Scientist: A tyrosine on a strand, with acidic residues nearby, marks this site on a bacterial DUF4258 domain-containing protein.

The target sequence is MQIIWRKHVQIRMMERMISREAILTTLRQGEIINEYPDDTPCPSRLLLHWVNGQPLHVVAATCQETTVIITAYYPDPAMWDSDFRRKRK

The starting minibinder is GKKLNFTKEELKKLFKSKPFRKFLRKNYGMSKKRADDLFDAFYPGRSAEELNREFSDILIDYLEALQ

Predicted complex (target, then binder):
Amino acid sequence: MQIIWRKHVQIRMMERMISREAILTTLRQGEIINEYPDDTPCPSRLLLHWVNGQPLHVVAATCQETTVIITAYYPDPAMWDSDFRRKRK
Amino acid sequence: GKKLNFTKEELKKLFKSKPFRKFLRKNYGMSKKRADDLFDAFYPGRSAEELNREFSDILIDYLEALQ
Repeated sequence: MQIIWRKHVQIRMMERMISREAILTTLRQGEIINEYPDDTPCPSRLLLHWVNGQPLHVVAATCQETTVIITAYYPDPAMWDSDFRRKRK
Repeated sequence: GKKLNFTKEELKKLFKSKPFRKFLRKNYGMSKKRADDLFDAFYPGRSAEELNREFSDILIDYLEALQ
């Protein structure tokens, strides 16, 4: 599997202190909590994984053997339910 | 480059607008659902300056496409 790290994502990872390893672990072991089937050229997904007790959200698209990391962030607990799978009403 | 100066209200209107949504779809492959989720993930917890920086690549590309 090839991984493409867009420049925007790399800059935000440094600002938010999100390691490459945290994102890679999320790709391998994360739970799909949302899907974007209408994204092009390939569908993307929102993944959740817990890194050192903190929730991490990663948006990635997978085309055949290539995965593009679109964005990553630590979700704001004010905006998400306590399991960080669904937005608060 | 130029410094972006959108207010939070301008960003909210922009992200809901049809021209910007078409731009995101054509240039970023970004569906309506993902654009909504992207905006919602950052809007409530950040200042206008932080949002301009977060979306800077997209906003600059959009402004250039208008020329």

How do they meet?

Colleague: That tyrosine, target Y36, lies against binder helix 3. The preceding binder loop meets target D38 to T40, and helix 4 faces target R12, E15 and R16. All structures and binding changes here are computed, not measured.

Scientist: In binder helix 4, R53 forms a salt bridge with target E15 and a backbone hydrogen bond to target R12. What does R53H do?

Colleague: Predicted binding is stronger, and this variant becomes the current lead. Histidine keeps the backbone bond, hydrogen-bonds to E15 and rests against it. A compact polar ring may fit there better than a long, flexible arginine.

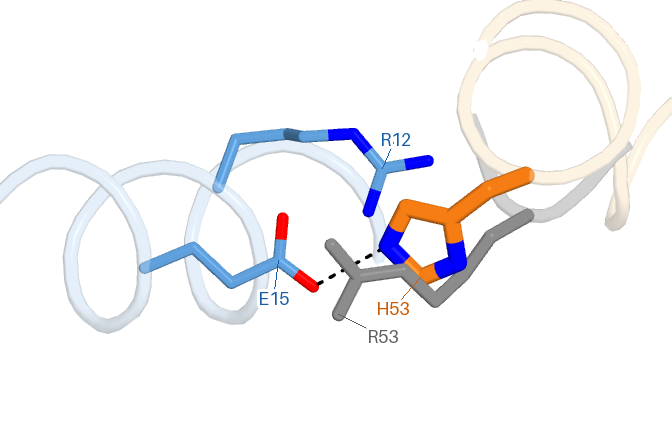
R53H beside target R12 and E15, with the old side chain gray, the new one orange and target residues blue. The close-ups each come from a single predicted structure, whose polar contacts are dashed; the text follows the consensus of the predictions, so the two can differ.

Scientist: Binder E54 forms salt bridges with target R12 and R16. What about E54K with H53Q, replacing the ring against target E15?

Colleague: Predicted affinity is far lower, and no reliable binding arrangement emerges. Lysine probably repels those arginines, though losing the histidine may also matter.

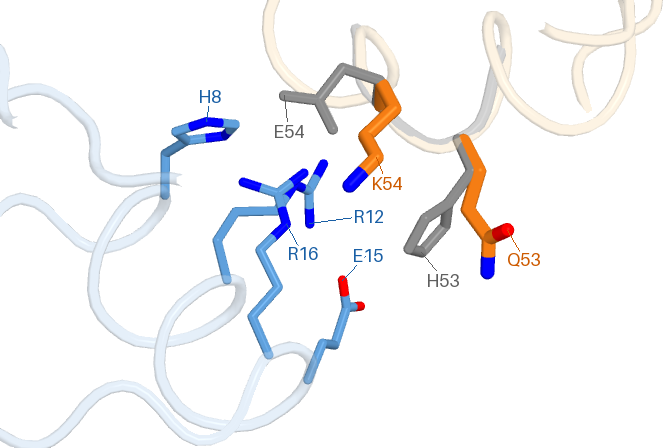
E54K and H53Q laid onto the earlier pose, with target H8, R12, E15 and R16.

Scientist: And K2R, in a binder loop with no lasting target contact?

Colleague: Predicted binding is about the same, so the edit is dropped. Arginine finds no steady partner either.

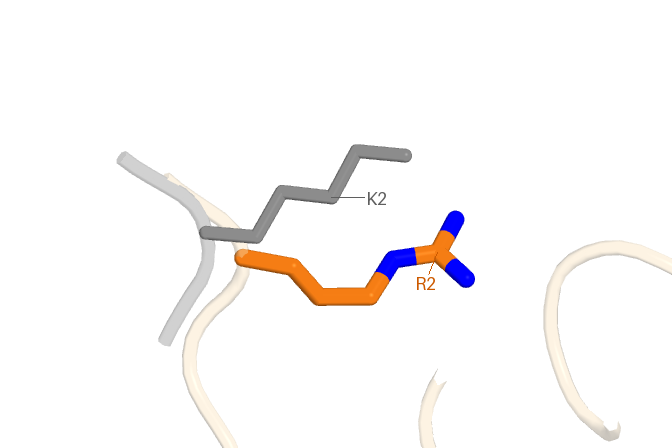
K2R, with no target residue close enough to draw.

Scientist: In helix 4, S56 grazes target R12 and D57 grazes target H8. How do S56Q and D57N fare?

Colleague: They leave predicted affinity essentially unchanged and aren't kept. Q56 has no stable contact and N57 still only brushes H8, so little seems gained or lost.

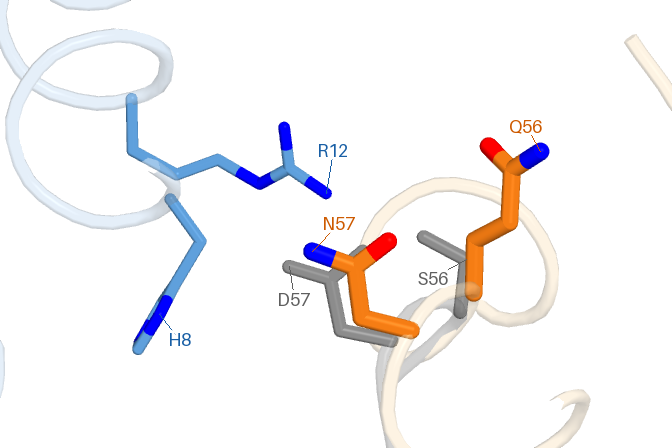
D57N and S56Q near target H8 and R12.

Scientist: Binder S31 hydrogen-bonds to target D39, while binder R34 pairs with D39's charge and lies against target Y36 and I70. What happens with S31Q and R34P?

Colleague: Predicted binding is much weaker, and the binder can't be placed with confidence. Proline removes the charge and probably distorts helix 3, while glutamine may crowd the loop. Either could be responsible.

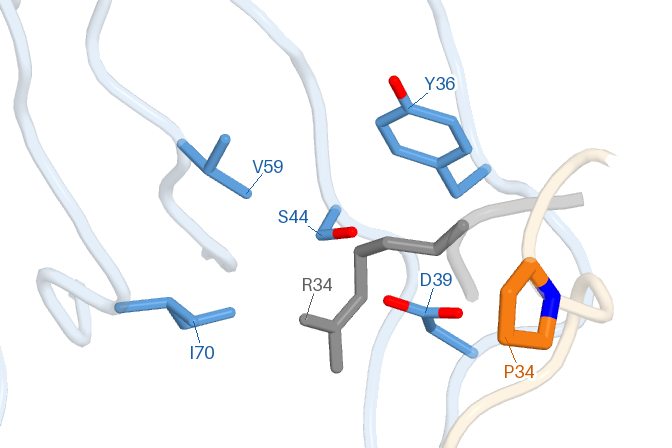
R34P laid onto the earlier pose, with target Y36, D39, S44, V59 and I70.

Scientist: Suppose M30Y changes a loop residue that skims target D39, and H53R swaps the histidine against target E15 back to arginine?

Colleague: That gives far lower predicted affinity. Binder Y30 meets target I70, while binder R34 loses I70 and its salt bridge to D39, touching target V59 instead. R53 keeps only its backbone bond. The tyrosine may displace R34, compounding the loss of the histidine.

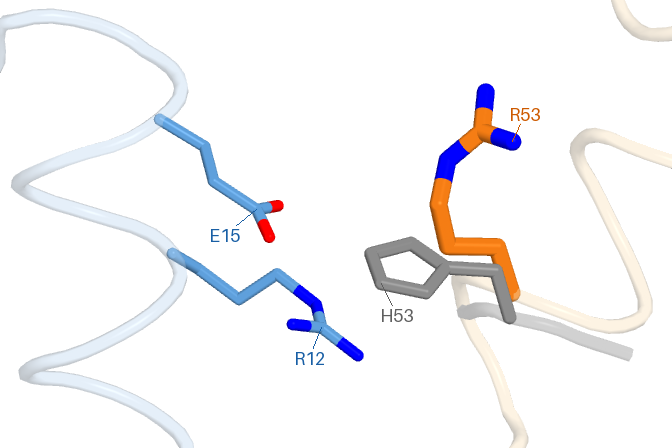
H53R with target R12 and E15.

Scientist: Binder loop residue R46 sits near target R16, another positive charge. What comes of R46M?

Colleague: Predicted binding hardly moves, and the current lead stays. Methionine makes no lasting contact, and the repulsion it removes is presumably minor.

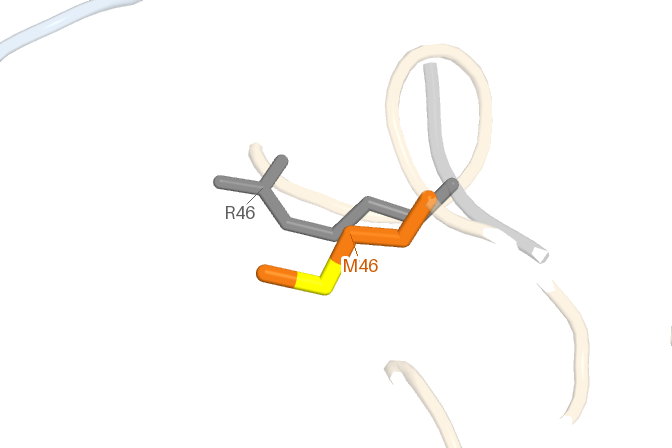
R46M, with no target residue within drawing range.

Scientist: In helix 3, D37 hydrogen-bonds to target N34 and Y36 and forms a salt bridge with target K87. What about D37Y, plus H53Y opposite target E15?

Colleague: Predicted affinity is much lower, with no dependable placement of the binder. A bulky, neutral ring probably can't sustain aspartate's polar network, although Y53 could share the blame.

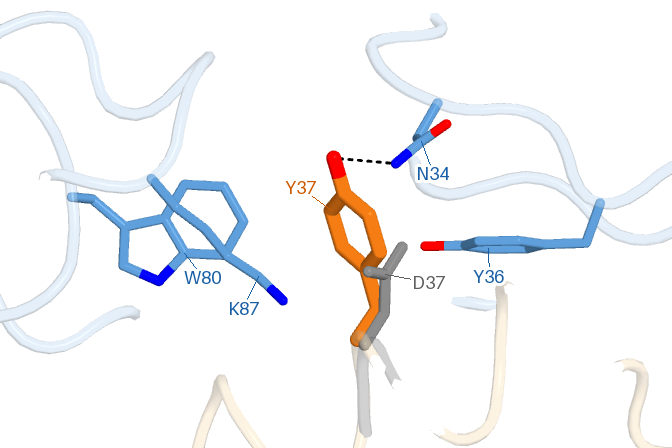
D37Y with target N34, Y36, W80 and K87.

Scientist: Binder G29 hydrogen-bonds to target T40, backbone to backbone. How does G29T do?

Colleague: This edit alone makes predicted binding far weaker. No convincing complex remains to inspect, but the loop may need a backbone shape that glycine adopts easily and branched threonine resists.

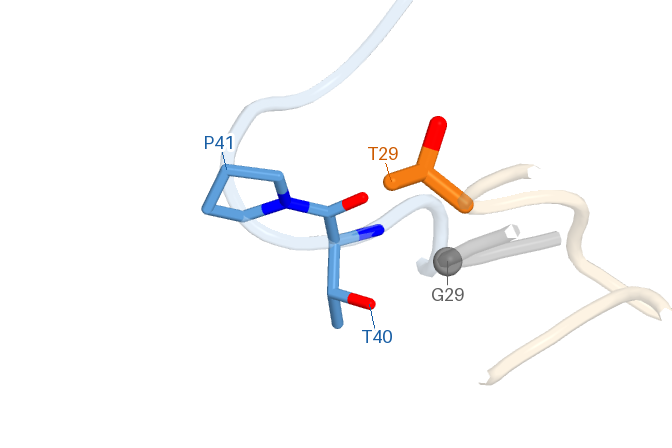
G29T beside target T40 and P41.

Scientist: In the current lead, R25 of helix 2 just brushes target T40. What if R25L joins R46M, near target R16?

Colleague: Predicted affinity stays about level, so neither is kept. L25 only grazes target D38 and T40, and M46 has no steady partner.

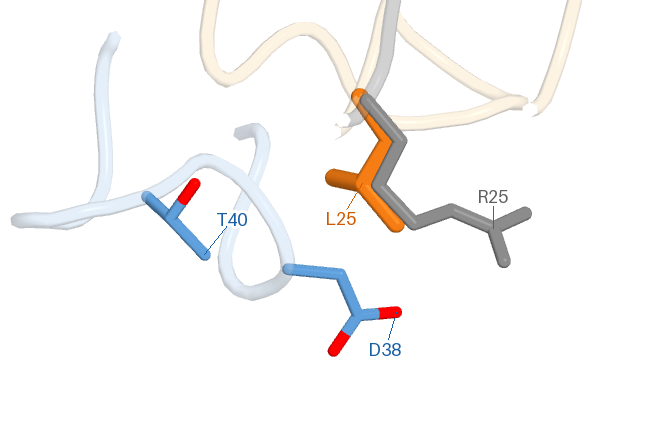
R25L with target D38 and T40.

Scientist: What about H53S and S56T in helix 4, where histidine lies against target E15 and serine skims target R12?

Colleague: Predicted binding is weaker, and both edits are dropped. S53 retains the backbone bond to R12 but loses E15, and T56 has no steady contact. Serine may be too short to reach E15, though the edits aren't separated.

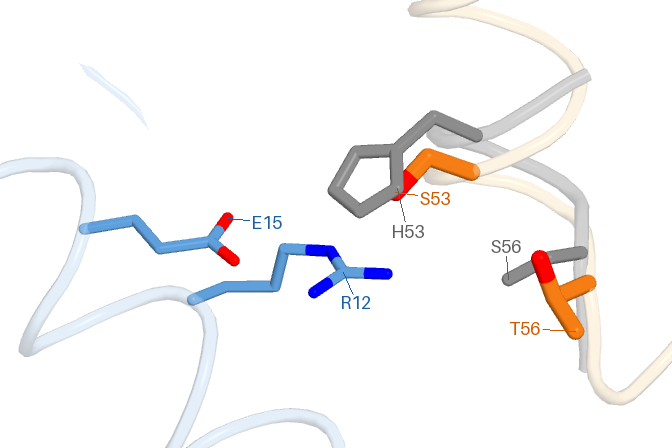
H53S and S56T with target R12 and E15.

Scientist: Binder Y28 in helix 2 lightly touches target T40, and G45 in helix 3 lightly touches target M79. What do Y28H and G45S bring?

Colleague: Stronger predicted binding, and both enter the current lead. S45 hydrogen-bonds to target D76 and nestles against M79, while H28 has no stable contact. Binder D40 loses its salt bridge to target K87, and binder E54 its backbone bond to target R12. Serine's new contacts plausibly outweigh those losses, but its effect isn't isolated.

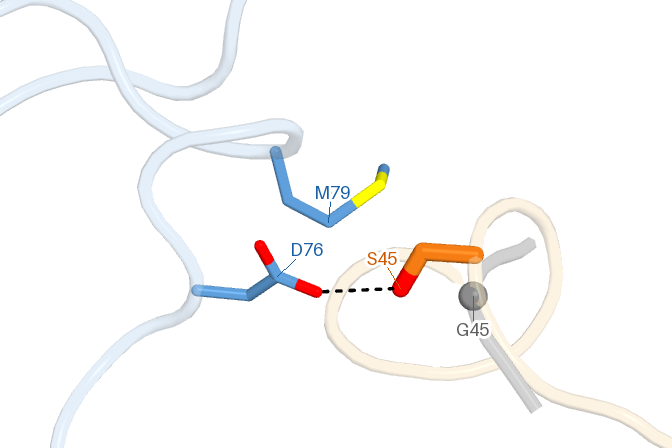
G45S with target D76 and M79.

Scientist: Binder K33 hydrogen-bonds to target N34 and the E35 backbone and leans on target Y36. Binder D57 now rests against target H8. What follows from K33V and D57S?

Colleague: Predicted affinity is far lower. V33 still touches Y36 but loses the hydrogen bonds, and S57 scarcely reaches H8. Binder S56 loses a hydrogen bond it makes to target R12 in the current lead, although binder E54 regains its backbone bond there. Lost polar contacts in either helix could explain the drop.

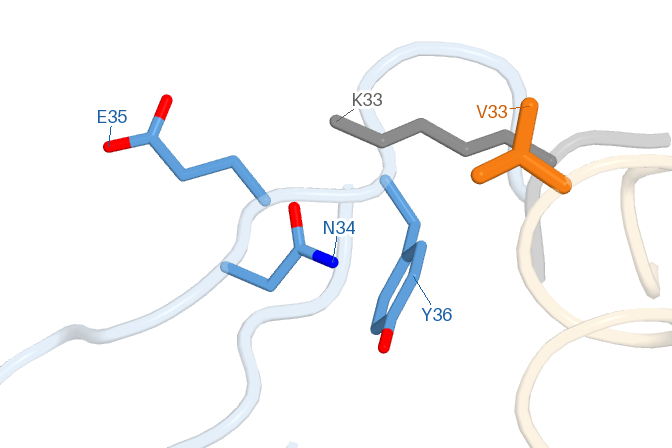
K33V with target N34, E35 and Y36.

Scientist: Binder R25 now skims target D38 and T40, and D40 in helix 3 lies against target K87. How about R25L with D40E?

Colleague: Predicted affinity is higher, making this the current lead. L25 makes a backbone hydrogen bond to T40, E40 stays against K87, and binder E54 recovers its backbone bond to target R12. Glutamate's longer reach may help, since R25L changed little alongside R46M, but that was on a different lead, so neither edit earns sole credit.

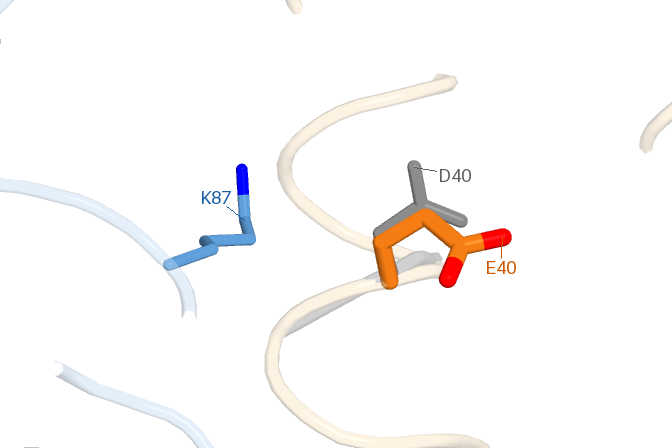
D40E beside target K87.

Scientist: E9 in binder helix 1 has no steady target contact, while binder S56 hydrogen-bonds to target R12. What about E9K and S56D?

Colleague: There is no appreciable change in predicted binding, and the current lead stands. K9 finds no partner, and D56 forms a salt bridge with R12, perhaps an even trade for the hydrogen bond.

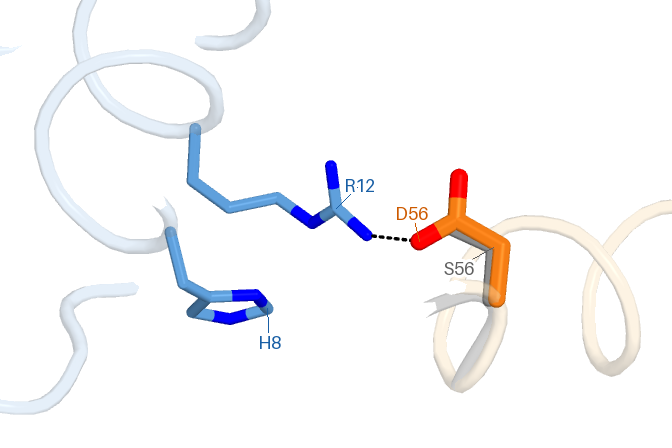
S56D with target H8 and R12.

Scientist: And S56D, replacing that same hydrogen-bonding serine, with I60R at a helix 4 position lacking steady contact?

Colleague: Predicted affinity is again similar, so neither is kept. D56 pairs with target R12 and R60 stays unengaged. The cost of stripping water from the charges may offset the salt bridge.

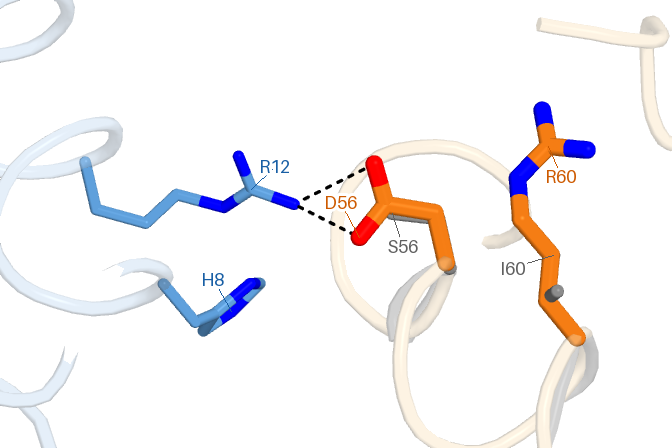
S56D and I60R with target H8 and R12.

Scientist: Which design is best overall?

Colleague: The one carrying R25L, Y28H, D40E, G45S and R53H, whose predicted binding is far stronger than the starting design's, with a confidently modelled interface.

Its sequence is GKKLNFTKEELKKLFKSKPFRKFLLKNHGMSKKRADDLFEAFYPSRSAEELNHEFSDILIDYLEALQ

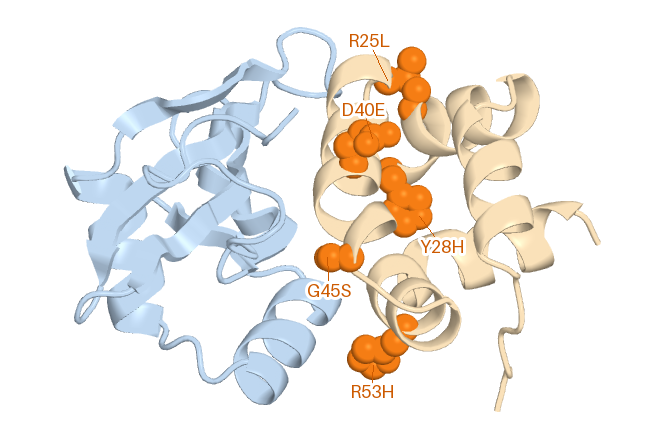
The final complex, with the target pale blue, the binder pale orange and side chains that differ from the start as orange spheres.

Scientist: What does this target want from a binder?

Colleague: The predictions favor glycine at binder position 29 against the target's T40 backbone, and binder S31 and R34 around target D39. Binder K33 and D37 supply hydrogen bonds and packing around target N34 and Y36. Further along, the predictions favor binder E40 by target K87 and a small hydroxyl at 45 for target D76. In helix 4, histidine at 53 suits target E15, an acid at 54 suits target R16, and aspartate or asparagine at 57 can face target H8. Apart from positions 29 and 53, these preferences rest on paired edits.

The predictions argue against threonine at 29 and, less certainly, proline at 34, positive charge at 54, bulky rings at 30 or 37, and shortened side chains at 33 or 57. An extra salt bridge at 56, or edits away from the target at 2, 9 and 60, bring no predicted gain.